Target, a YbaB/EbfC family nucleoid-associated protein from a Bacillota bacterium: MDNFMERLRSELELIQTGLKEKTVEATAADGLVKVTANGHQELTAVFLDPLALYPKNQAPLEEAVLEAVNEAIHLSRQLLREEISRLAGGINQAEFPDFF

Starting nanobody, numbered sequentially along the chain: QVQLVESGGGLVQAGGSLRLSCAASGNTDSINITGWYRQTPGSQRELVATIMSDGGKSAGNTNYVDSVKGRFTISGDNAKNTVYLQMSSLKPEDTAVYYCNLLVIDVSRVEPGMYWGQGTQVTVSS

Computed backbone of the complex, before any changes:
């Protein structure tokens, strides 16, 4: 099993590196709020349209930011799920012929 | 660390059914791949089925080896941290020791966690 674990570790390193280069974007408040995350569930950008930056908008803006942040994190975790799903398929296929 | 306990093996006549259980200790926010493998004397372990889970929630991504498709079903019970292998239409060639395997994948770590159970015997008589 040492060969299996080495191959698995190598594949996970490639996934981790690739996910850092991928981005997802979530929006709220009809695009007045946009949040970007990478595939490591790290936020990399926040955009607030100046039309939302009035004191009377504080509460709805806070809600929109919370919504967009949570969605960006969700989308980021979906990128990881997709990569691990491919890895799981490879375990069942000839890509790892010496698993057993 | 994680411990796996298999149960549900035994002796059954051909055409019969058994349900294997793999209970995992611990709670994880990681993506996991749980697999059932089987081994006969003198052979290497072979994959039977896999199921993916995310933070202990139900998995949707299942895979089977061709020889068990339509006869075996892998499923999870998130509340019990348990994965099942429902085996139906059993054949003598399904006789083996069945092992549960868990791969714990965390994007923050390079080394996956890999755990094996001690195995449960399934014997299918003619």

All structures and binding effects described here were computed, and none was measured.

## Step 1: position 103

The CDR3 substitution p.Leu103Arg was computed to be strongly unfavorable relative to the starting design. The binder's Leu103 had rested against target Leu8, whereas the arginine variant could not be placed reliably on the target. A charged side chain was probably a poor partner for this nonpolar patch. The starting design remained the incumbent.

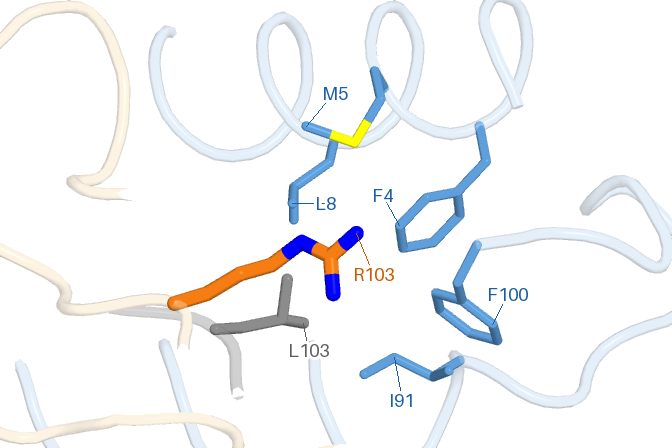
Close-up of p.Leu103Arg with target Phe4, Met5, Leu8, Ile91 and Phe100, with the old side chain in gray, the new one in orange and target residues in blue. Here and below, any dashes link polar atoms that lie close in one sampled model; some don't hold up in repeat predictions, and the text doesn't count them.

## Step 2: position 103

With p.Leu103Ile, predicted affinity fell, and leucine was kept. Again no dependable binding geometry emerged. Isoleucine is as hydrophobic as leucine but branches closer to the backbone, which suggested that shape also mattered beside target Leu8.

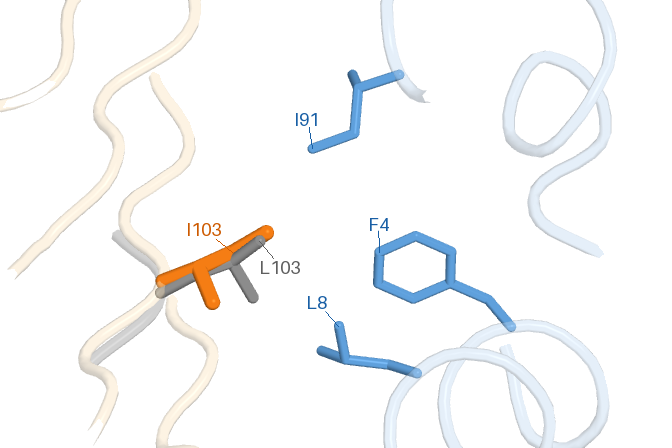
Close-up of p.Leu103Ile with target Phe4, Leu8 and Ile91.

## Step 3: positions 31, 52 and 110

The combination p.Ile31Trp + p.Met52Leu + p.Val110Leu scored above the starting design and became the incumbent. In CDR1, Trp31 covered target Leu80, Arg81 and Ile84 as isoleucine had, and in CDR2, Leu52 kept methionine's contacts with target Ile84 and Ser85.

In CDR3, Val110 had reached only target Glu13. The longer Leu110 lay along target Leu12, Glu13 and Gln16 and formed a backbone hydrogen bond to target Arg9. Target Arg81 exchanged its salt bridge to the binder's Asp54 for hydrogen bonds to the binder's Ser58 and Asn61. The wider reach at 110 was a plausible benefit, but no substitution could be credited alone.

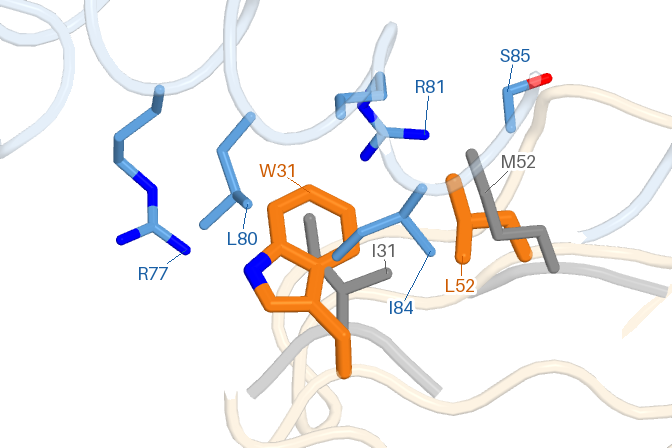
Close-up of p.Ile31Trp + p.Met52Leu with target Arg77, Leu80, Arg81, Ile84 and Ser85.

## Step 4: positions 31, 58 and 110

For p.Trp31Gln + p.Ser58Trp + p.Leu110Ser, predicted binding was much weaker, and the set was dropped. The modelled complex was too uncertain to interpret. Polar residues had replaced hydrophobic ones at 31 and 110, and a bulky ring had replaced the CDR2 serine that hydrogen-bonded to target Arg81. Any of these could have contributed.

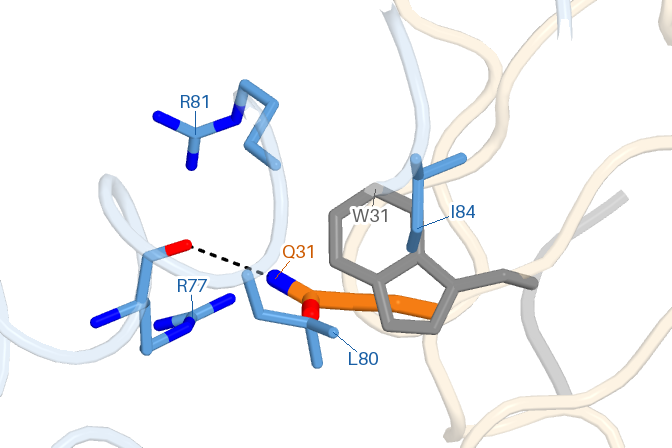
Close-up of p.Trp31Gln with target Arg77, Leu80, Arg81 and Ile84.

## Step 5: positions 106, 110 and 113

The CDR3 set p.Asp106Asn + p.Leu110Asn + p.Gly113Lys was predicted to be deleterious and was not retained. Asn110 touched target Arg9 and hydrogen-bonded to its backbone, but gave up leucine's contacts with target Leu12, Glu13 and Gln16. Asn106 lost aspartate's marginal contact with target Leu12, while Lys113, like glycine, only grazed target Met5.

The binder's Leu103 also left target Phe4, and its Val107 lost packing with target Ile15 and a backbone hydrogen bond to target Gln16. The loop appeared less well seated, though the responsible substitution was unclear.

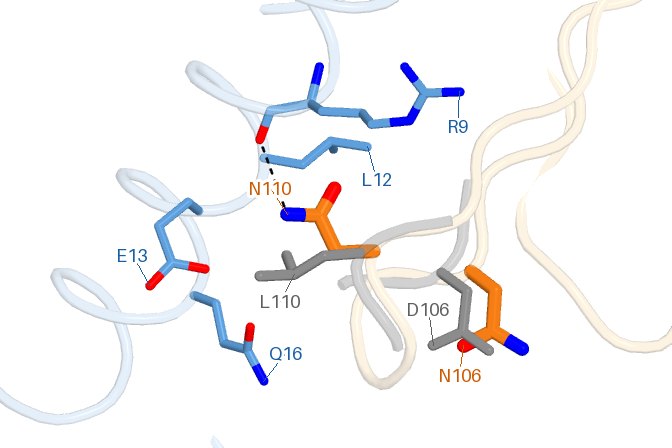
Close-up of p.Asp106Asn + p.Leu110Asn with target Arg9, Leu12, Glu13 and Gln16.

## Step 6: positions 58, 103 and 113

Together, p.Ser58Pro + p.Leu103His + p.Gly113Arg scored far below the incumbent, which stayed. No credible arrangement of the complex was found. Proline removed the hydroxyl available to target Arg81, histidine put a polar ring where leucine had met target Phe4, and arginine added bulk near target Met5. The result matched the earlier sensitivity of position 103 without isolating it.

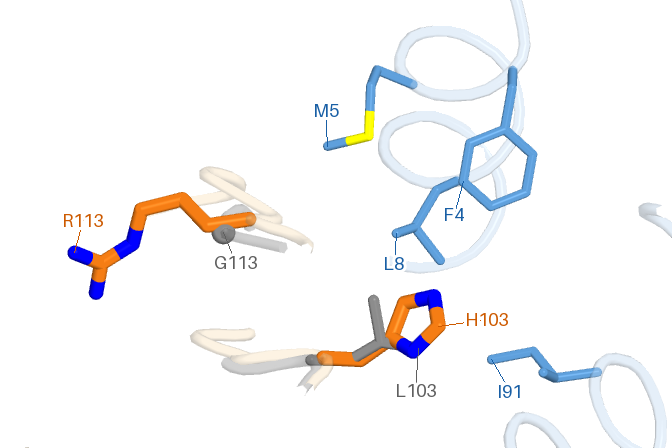
Close-up of p.Leu103His + p.Gly113Arg with target Phe4, Met5, Leu8 and Ile91.

## Step 7: position 112

On introducing p.Pro112Asp in CDR3, predicted affinity fell sharply, so proline stayed. The proline ring had nestled among target Met5, Leu8, Arg9 and Leu12. Aspartate still touched target Met5 and formed a salt bridge with target Arg9, but lost both leucines. The binder's Ile105 and Val107 also separated from target Ile84 and Ile15, respectively. The ion pair apparently did not repay the lost nonpolar contact.

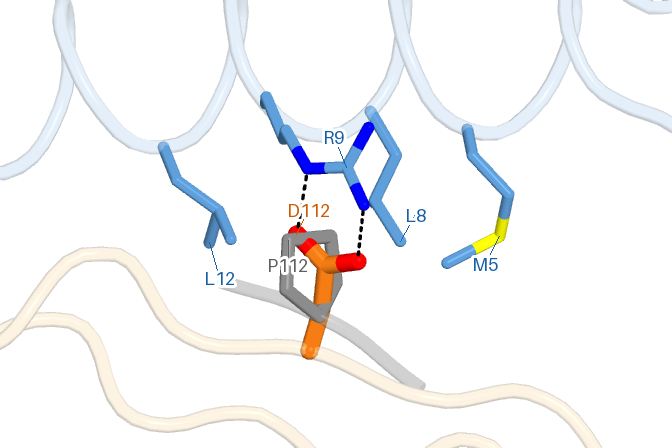
Close-up of p.Pro112Asp with target Met5, Leu8, Arg9 and Leu12.

## Step 8: positions 52, 54 and 103

The set p.Leu52Glu + p.Asp54Trp + p.Leu103Val was computed to be highly unfavorable and was discarded. Its placement on the target was unresolved. It put a charge where Leu52 had met target Ile84 and Ser85, removed the CDR2 carboxylate paired with target Arg77, and shortened the side chain facing target Phe4. These effects could not be separated.

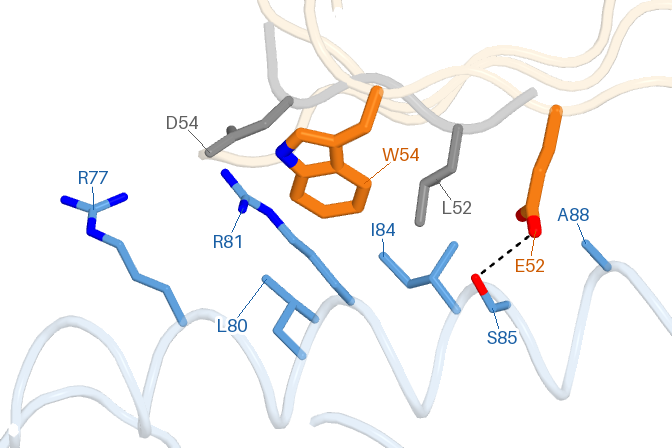
Close-up of p.Leu52Glu + p.Asp54Trp with target Arg77, Leu80, Arg81, Ile84, Ser85 and Ala88.

## Step 9: position 113

With p.Gly113Phe, predicted binding was weaker, and glycine was kept. The ring added nothing to glycine's glancing contact with target Met5. Meanwhile, the binder's Leu103 lost target Phe4 and its Val107 lost target Ile15 and Gln16, just as in step 5, which also replaced this glycine. Its small size or backbone freedom may have helped CDR3 settle against the target.

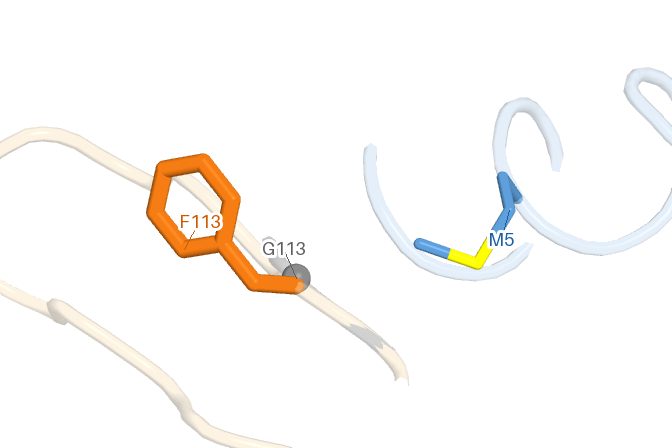
Close-up of p.Gly113Phe with target Met5.

## Step 10: position 112

The substitution p.Pro112Trp was predicted to be neutral and did not displace the incumbent. Tryptophan preserved proline's contacts with target Met5, Leu8, Arg9 and Leu12, although the binder's Leu103, Ile105 and Met114 lost target Phe4, Ile84 and Met5, respectively. Covering this patch seemed to matter more than having proline itself, and extra bulk brought no net gain.

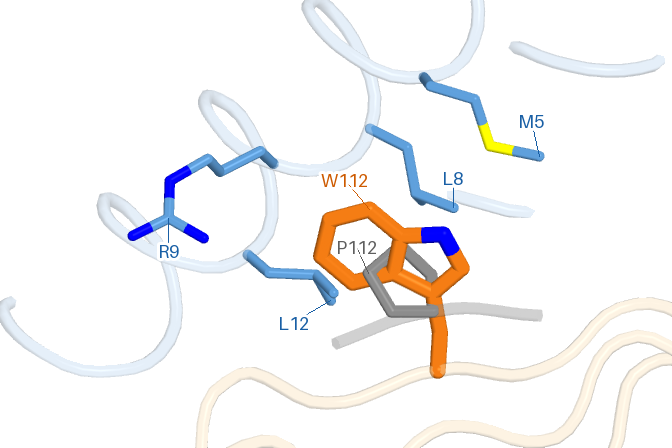
Close-up of p.Pro112Trp with target Met5, Leu8, Arg9 and Leu12.

## Step 11: position 108

Predicted affinity rose with p.Ser108Ala in CDR3, and this variant became the incumbent. Both residues hydrogen-bonded to target Gln16 through their backbone, so that bond did not need the serine hydroxyl. Elsewhere, the binder's Ser58 lost its hydrogen bond to target Arg81. The contacts did not explain the improvement.

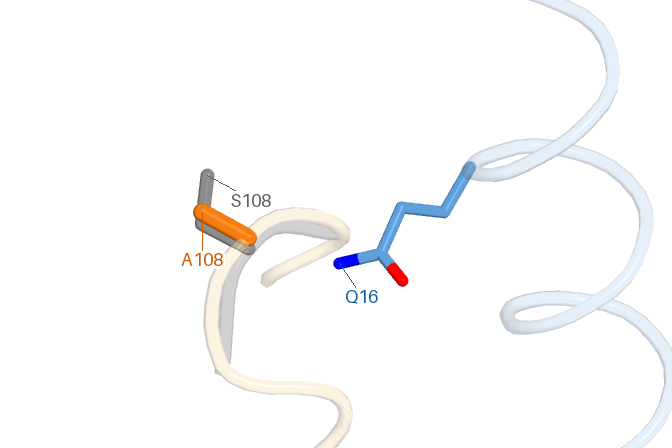
Close-up of p.Ser108Ala with target Gln16.

## Step 12: position 105

The CDR3 variant p.Ile105Tyr scored well below the incumbent and was set aside. Isoleucine had bridged target Leu8 and Leu12 on one helix and target Ile84 on another, whereas tyrosine kept only target Leu12. The binder moved, and its Ile33 and Tyr37 lost target Ile84 and Phe99, respectively. The long, rigid aromatic side chain probably fitted poorly between the helices.

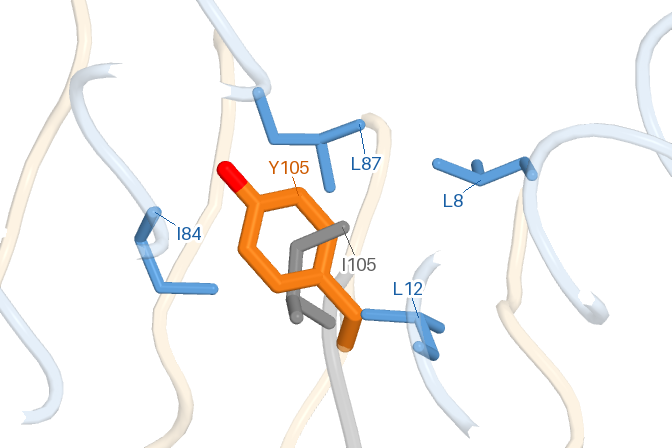
Close-up of p.Ile105Tyr with target Leu8, Leu12, Ile84 and Leu87.

## Step 13: position 110

For p.Leu110Asp, the computed effect was strongly unfavorable, and leucine remained. The variant had no well-defined position on the target. Aspartate would offer little nonpolar surface to target Leu12 and could be repelled by target Glu13, despite the nearby target Arg9. The sets containing serine or asparagine here had also scored below their incumbent.

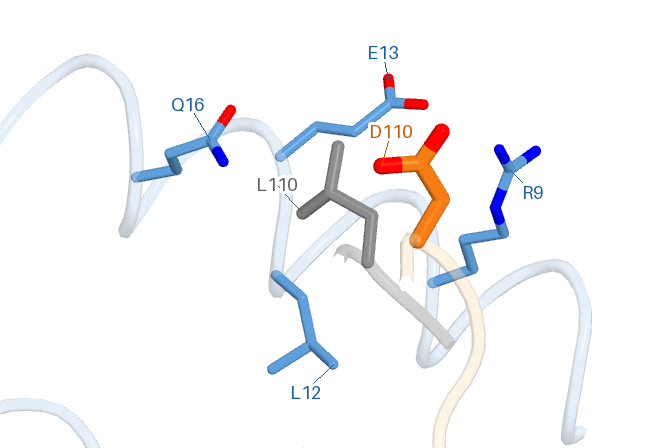
Close-up of p.Leu110Asp, laid onto the earlier design's pose, with target Arg9, Leu12, Glu13 and Gln16.

## Step 14: position 112

With p.Pro112Glu, predicted affinity was essentially unchanged, so proline was retained. Glutamate lost target Met5 and, like aspartate, formed a salt bridge with target Arg9, but it also kept target Leu8 and Leu12. Its extra methylene probably allowed both pairing and packing. The binder's Ile105 lost target Ile84 with all three replacements at 112, so contact with the leucines better explained why only aspartate was costly.

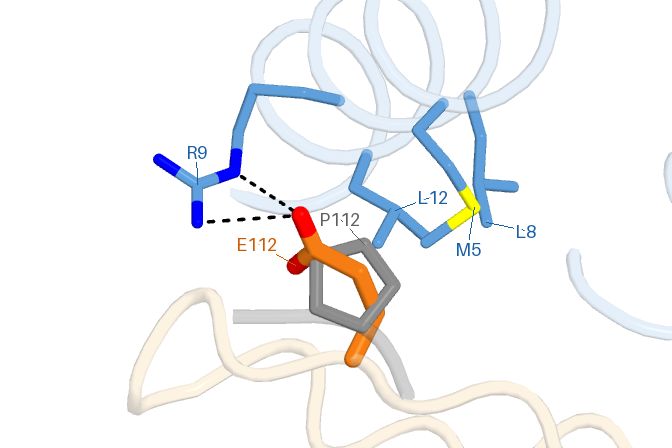
Close-up of p.Pro112Glu with target Met5, Leu8, Arg9 and Leu12.

## Step 15: positions 58, 101 and 107

The combination p.Ser58His + p.Asn101Pro + p.Val107Thr was predicted to be severely deleterious and was not carried forward. His58 made no persistent contact, and Pro101, at the base of CDR3, lost asparagine's contact with target Phe99. The more polar Thr107 kept target Leu80 but lost valine's contacts with target Ile15 and Gln16, including the backbone hydrogen bond. The binder was displaced, taking its Trp31 off target Leu80 and Arg81. Altered loop geometry and reduced hydrophobicity were both possible causes.

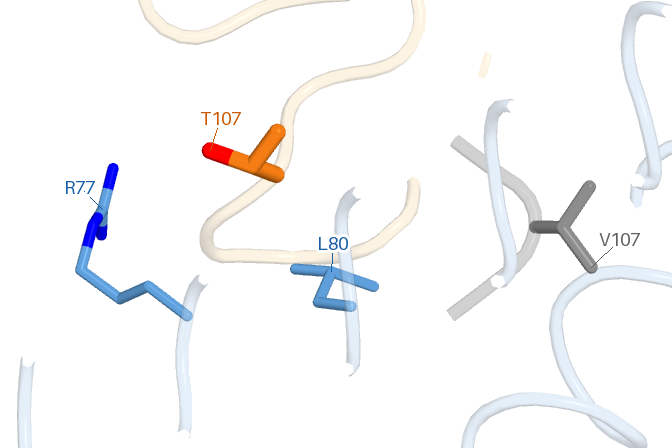
Close-up of p.Val107Thr with target Arg77 and Leu80, with the old binder laid onto the new pose.

## Step 16: position 52

Predicted binding with p.Leu52Trp was weaker than the incumbent's, which kept its leucine. Where leucine had sat against target Ile84 and Ser85, tryptophan merely brushed target Ser85 and Ala88. The binder repositioned, its Ile33 leaving target Ile84 for Gln93 and its Trp31 losing target Arg81. The indole was probably too large to lie closely along this helix.

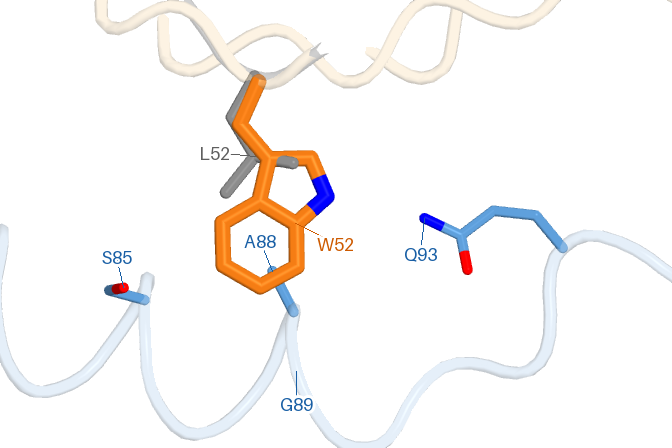
Close-up of p.Leu52Trp with target Ser85, Ala88, Gly89 and Gln93, with the old binder laid onto the new pose.

## Step 17: position 31

The reversion p.Trp31Ile was computed to be favorable and became the incumbent. Tryptophan had covered target Leu80, Arg81 and Ile84, while isoleucine met target Ile84 and Ser85 as the binder slid along the helix. The binder's Asp29 gained a salt bridge with target Arg81, and its Ile33 reached target Ile91 and Asn92. Its Leu52 moved to target Ala88 and Asn92, and its Leu110 now met target Gln16, Leu80 and Ile84.

The smaller side chain may have permitted this new seating. The result also suggested that tryptophan had not driven the gain in step 3.

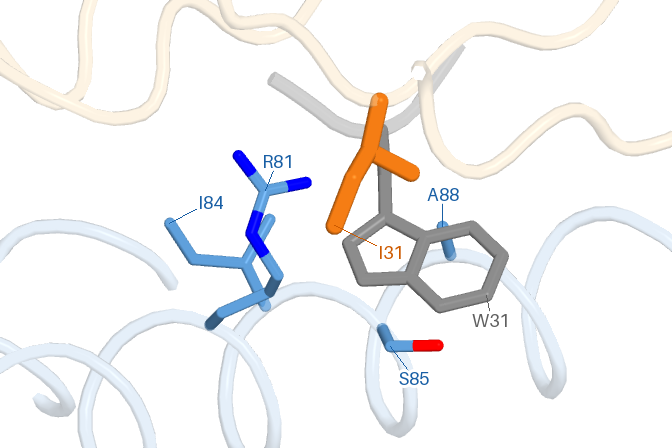
Close-up of p.Trp31Ile with target Arg81, Ile84, Ser85 and Ala88, with the old binder laid onto the new pose.

## Step 18: position 110

After p.Leu110Ile, predicted affinity fell steeply, and the incumbent stood. Leucine had spanned target Gln16, Leu80 and Ile84, but its isomer only skimmed target Leu12 and Gln16. The binder's Val107 lost target Ile84, and its Asn63 lost a hydrogen bond to the backbone of target Asn92. A new salt bridge from the binder's Asp54 to target Arg81 evidently did not compensate. As at 103, branching near the backbone seemed to spoil the fit.

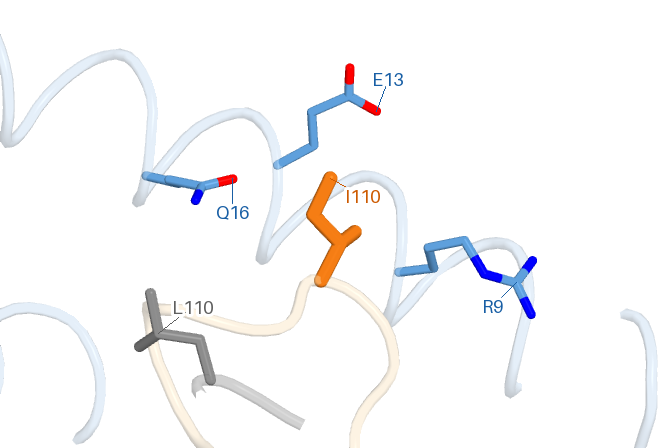
Close-up of p.Leu110Ile with target Arg9, Glu13 and Gln16, with the old binder laid onto the new pose.

## Step 19: positions 52, 110 and 114

The set p.Leu52Met + p.Leu110Ile + p.Met114Tyr scored below the incumbent and was not adopted. Met52 added target Ser85 and Gly89 to leucine's contacts, while Ile110 touched target Leu12, Gln16 and Leu80 but missed target Ile84. In CDR3, Tyr114 kept target Met1 and Met5 but lost methionine's contacts with target Phe4 and Phe100. The decline was smaller than with p.Leu110Ile alone, so the other substitutions may have partly offset it.

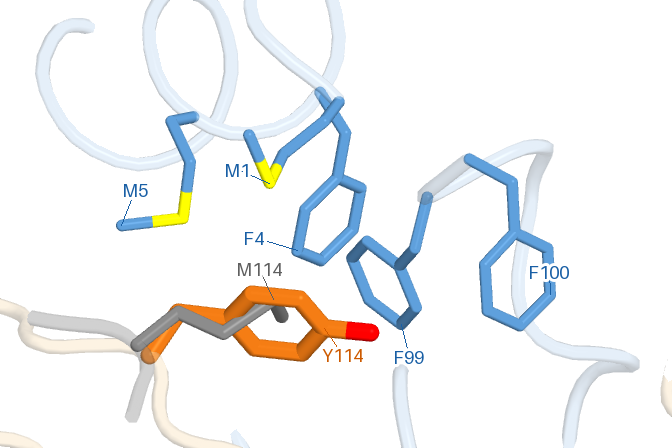
Close-up of p.Met114Tyr with target Met1, Phe4, Met5, Phe99 and Phe100.

## The resulting design

The best design was the incumbent from step 17, carrying p.Met52Leu + p.Ser108Ala + p.Val110Leu. It scored far above the starting nanobody, with moderate confidence in the predicted interface.

Final sequence: QVQLVESGGGLVQAGGSLRLSCAASGNTDSINITGWYRQTPGSQRELVATILSDGGKSAGNTNYVDSVKGRFTISGDNAKNTVYLQMSSLKPEDTAVYYCNLLVIDVARLEPGMYWGQGTQVTVSS

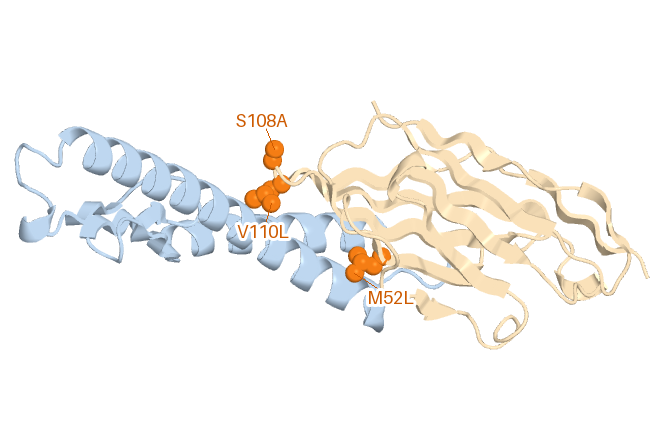
The whole final complex, with the target in pale blue, the binder in pale orange and side chains that differ from the start as orange spheres.

## What the predictions favored

The predictions favored a largely nonpolar CDR3 lying across the target's helices. The binder's Leu103 met target Phe4, Met5, Leu8 and Phe96, and its Ile105 bridged target Leu12 and Ile84. Its Val107 and Leu110 shared target Leu80 and Ile84. Leucine was specifically preferred to isoleucine at 103 and 110. Position 112 was more tolerant, accepting proline, tryptophan or glutamate, all of which covered target Leu8 and Leu12. Alanine was preferred to serine at 108, and glycine was the safest choice at 113.

In CDR1 and CDR2, medium-sized aliphatic residues at 31, 33 and 52 followed the target from Ile84 to Asn92. Polar support came from the binder's Asp29 pairing with target Arg81, and from its Thr50, Asn61 and Asn63 hydrogen-bonding to target Asn92. The framework residues Tyr37, Gln44, Arg45, Leu47 and Trp116 held the target's aromatic tail, Phe96 to Phe100, though none was substituted to test its importance.

The predictions disfavored arginine at binder position 103, aspartate at 110 and 112, and large aromatics at 31, 52, 105 and 113. New salt bridges did not make up for lost hydrophobic packing.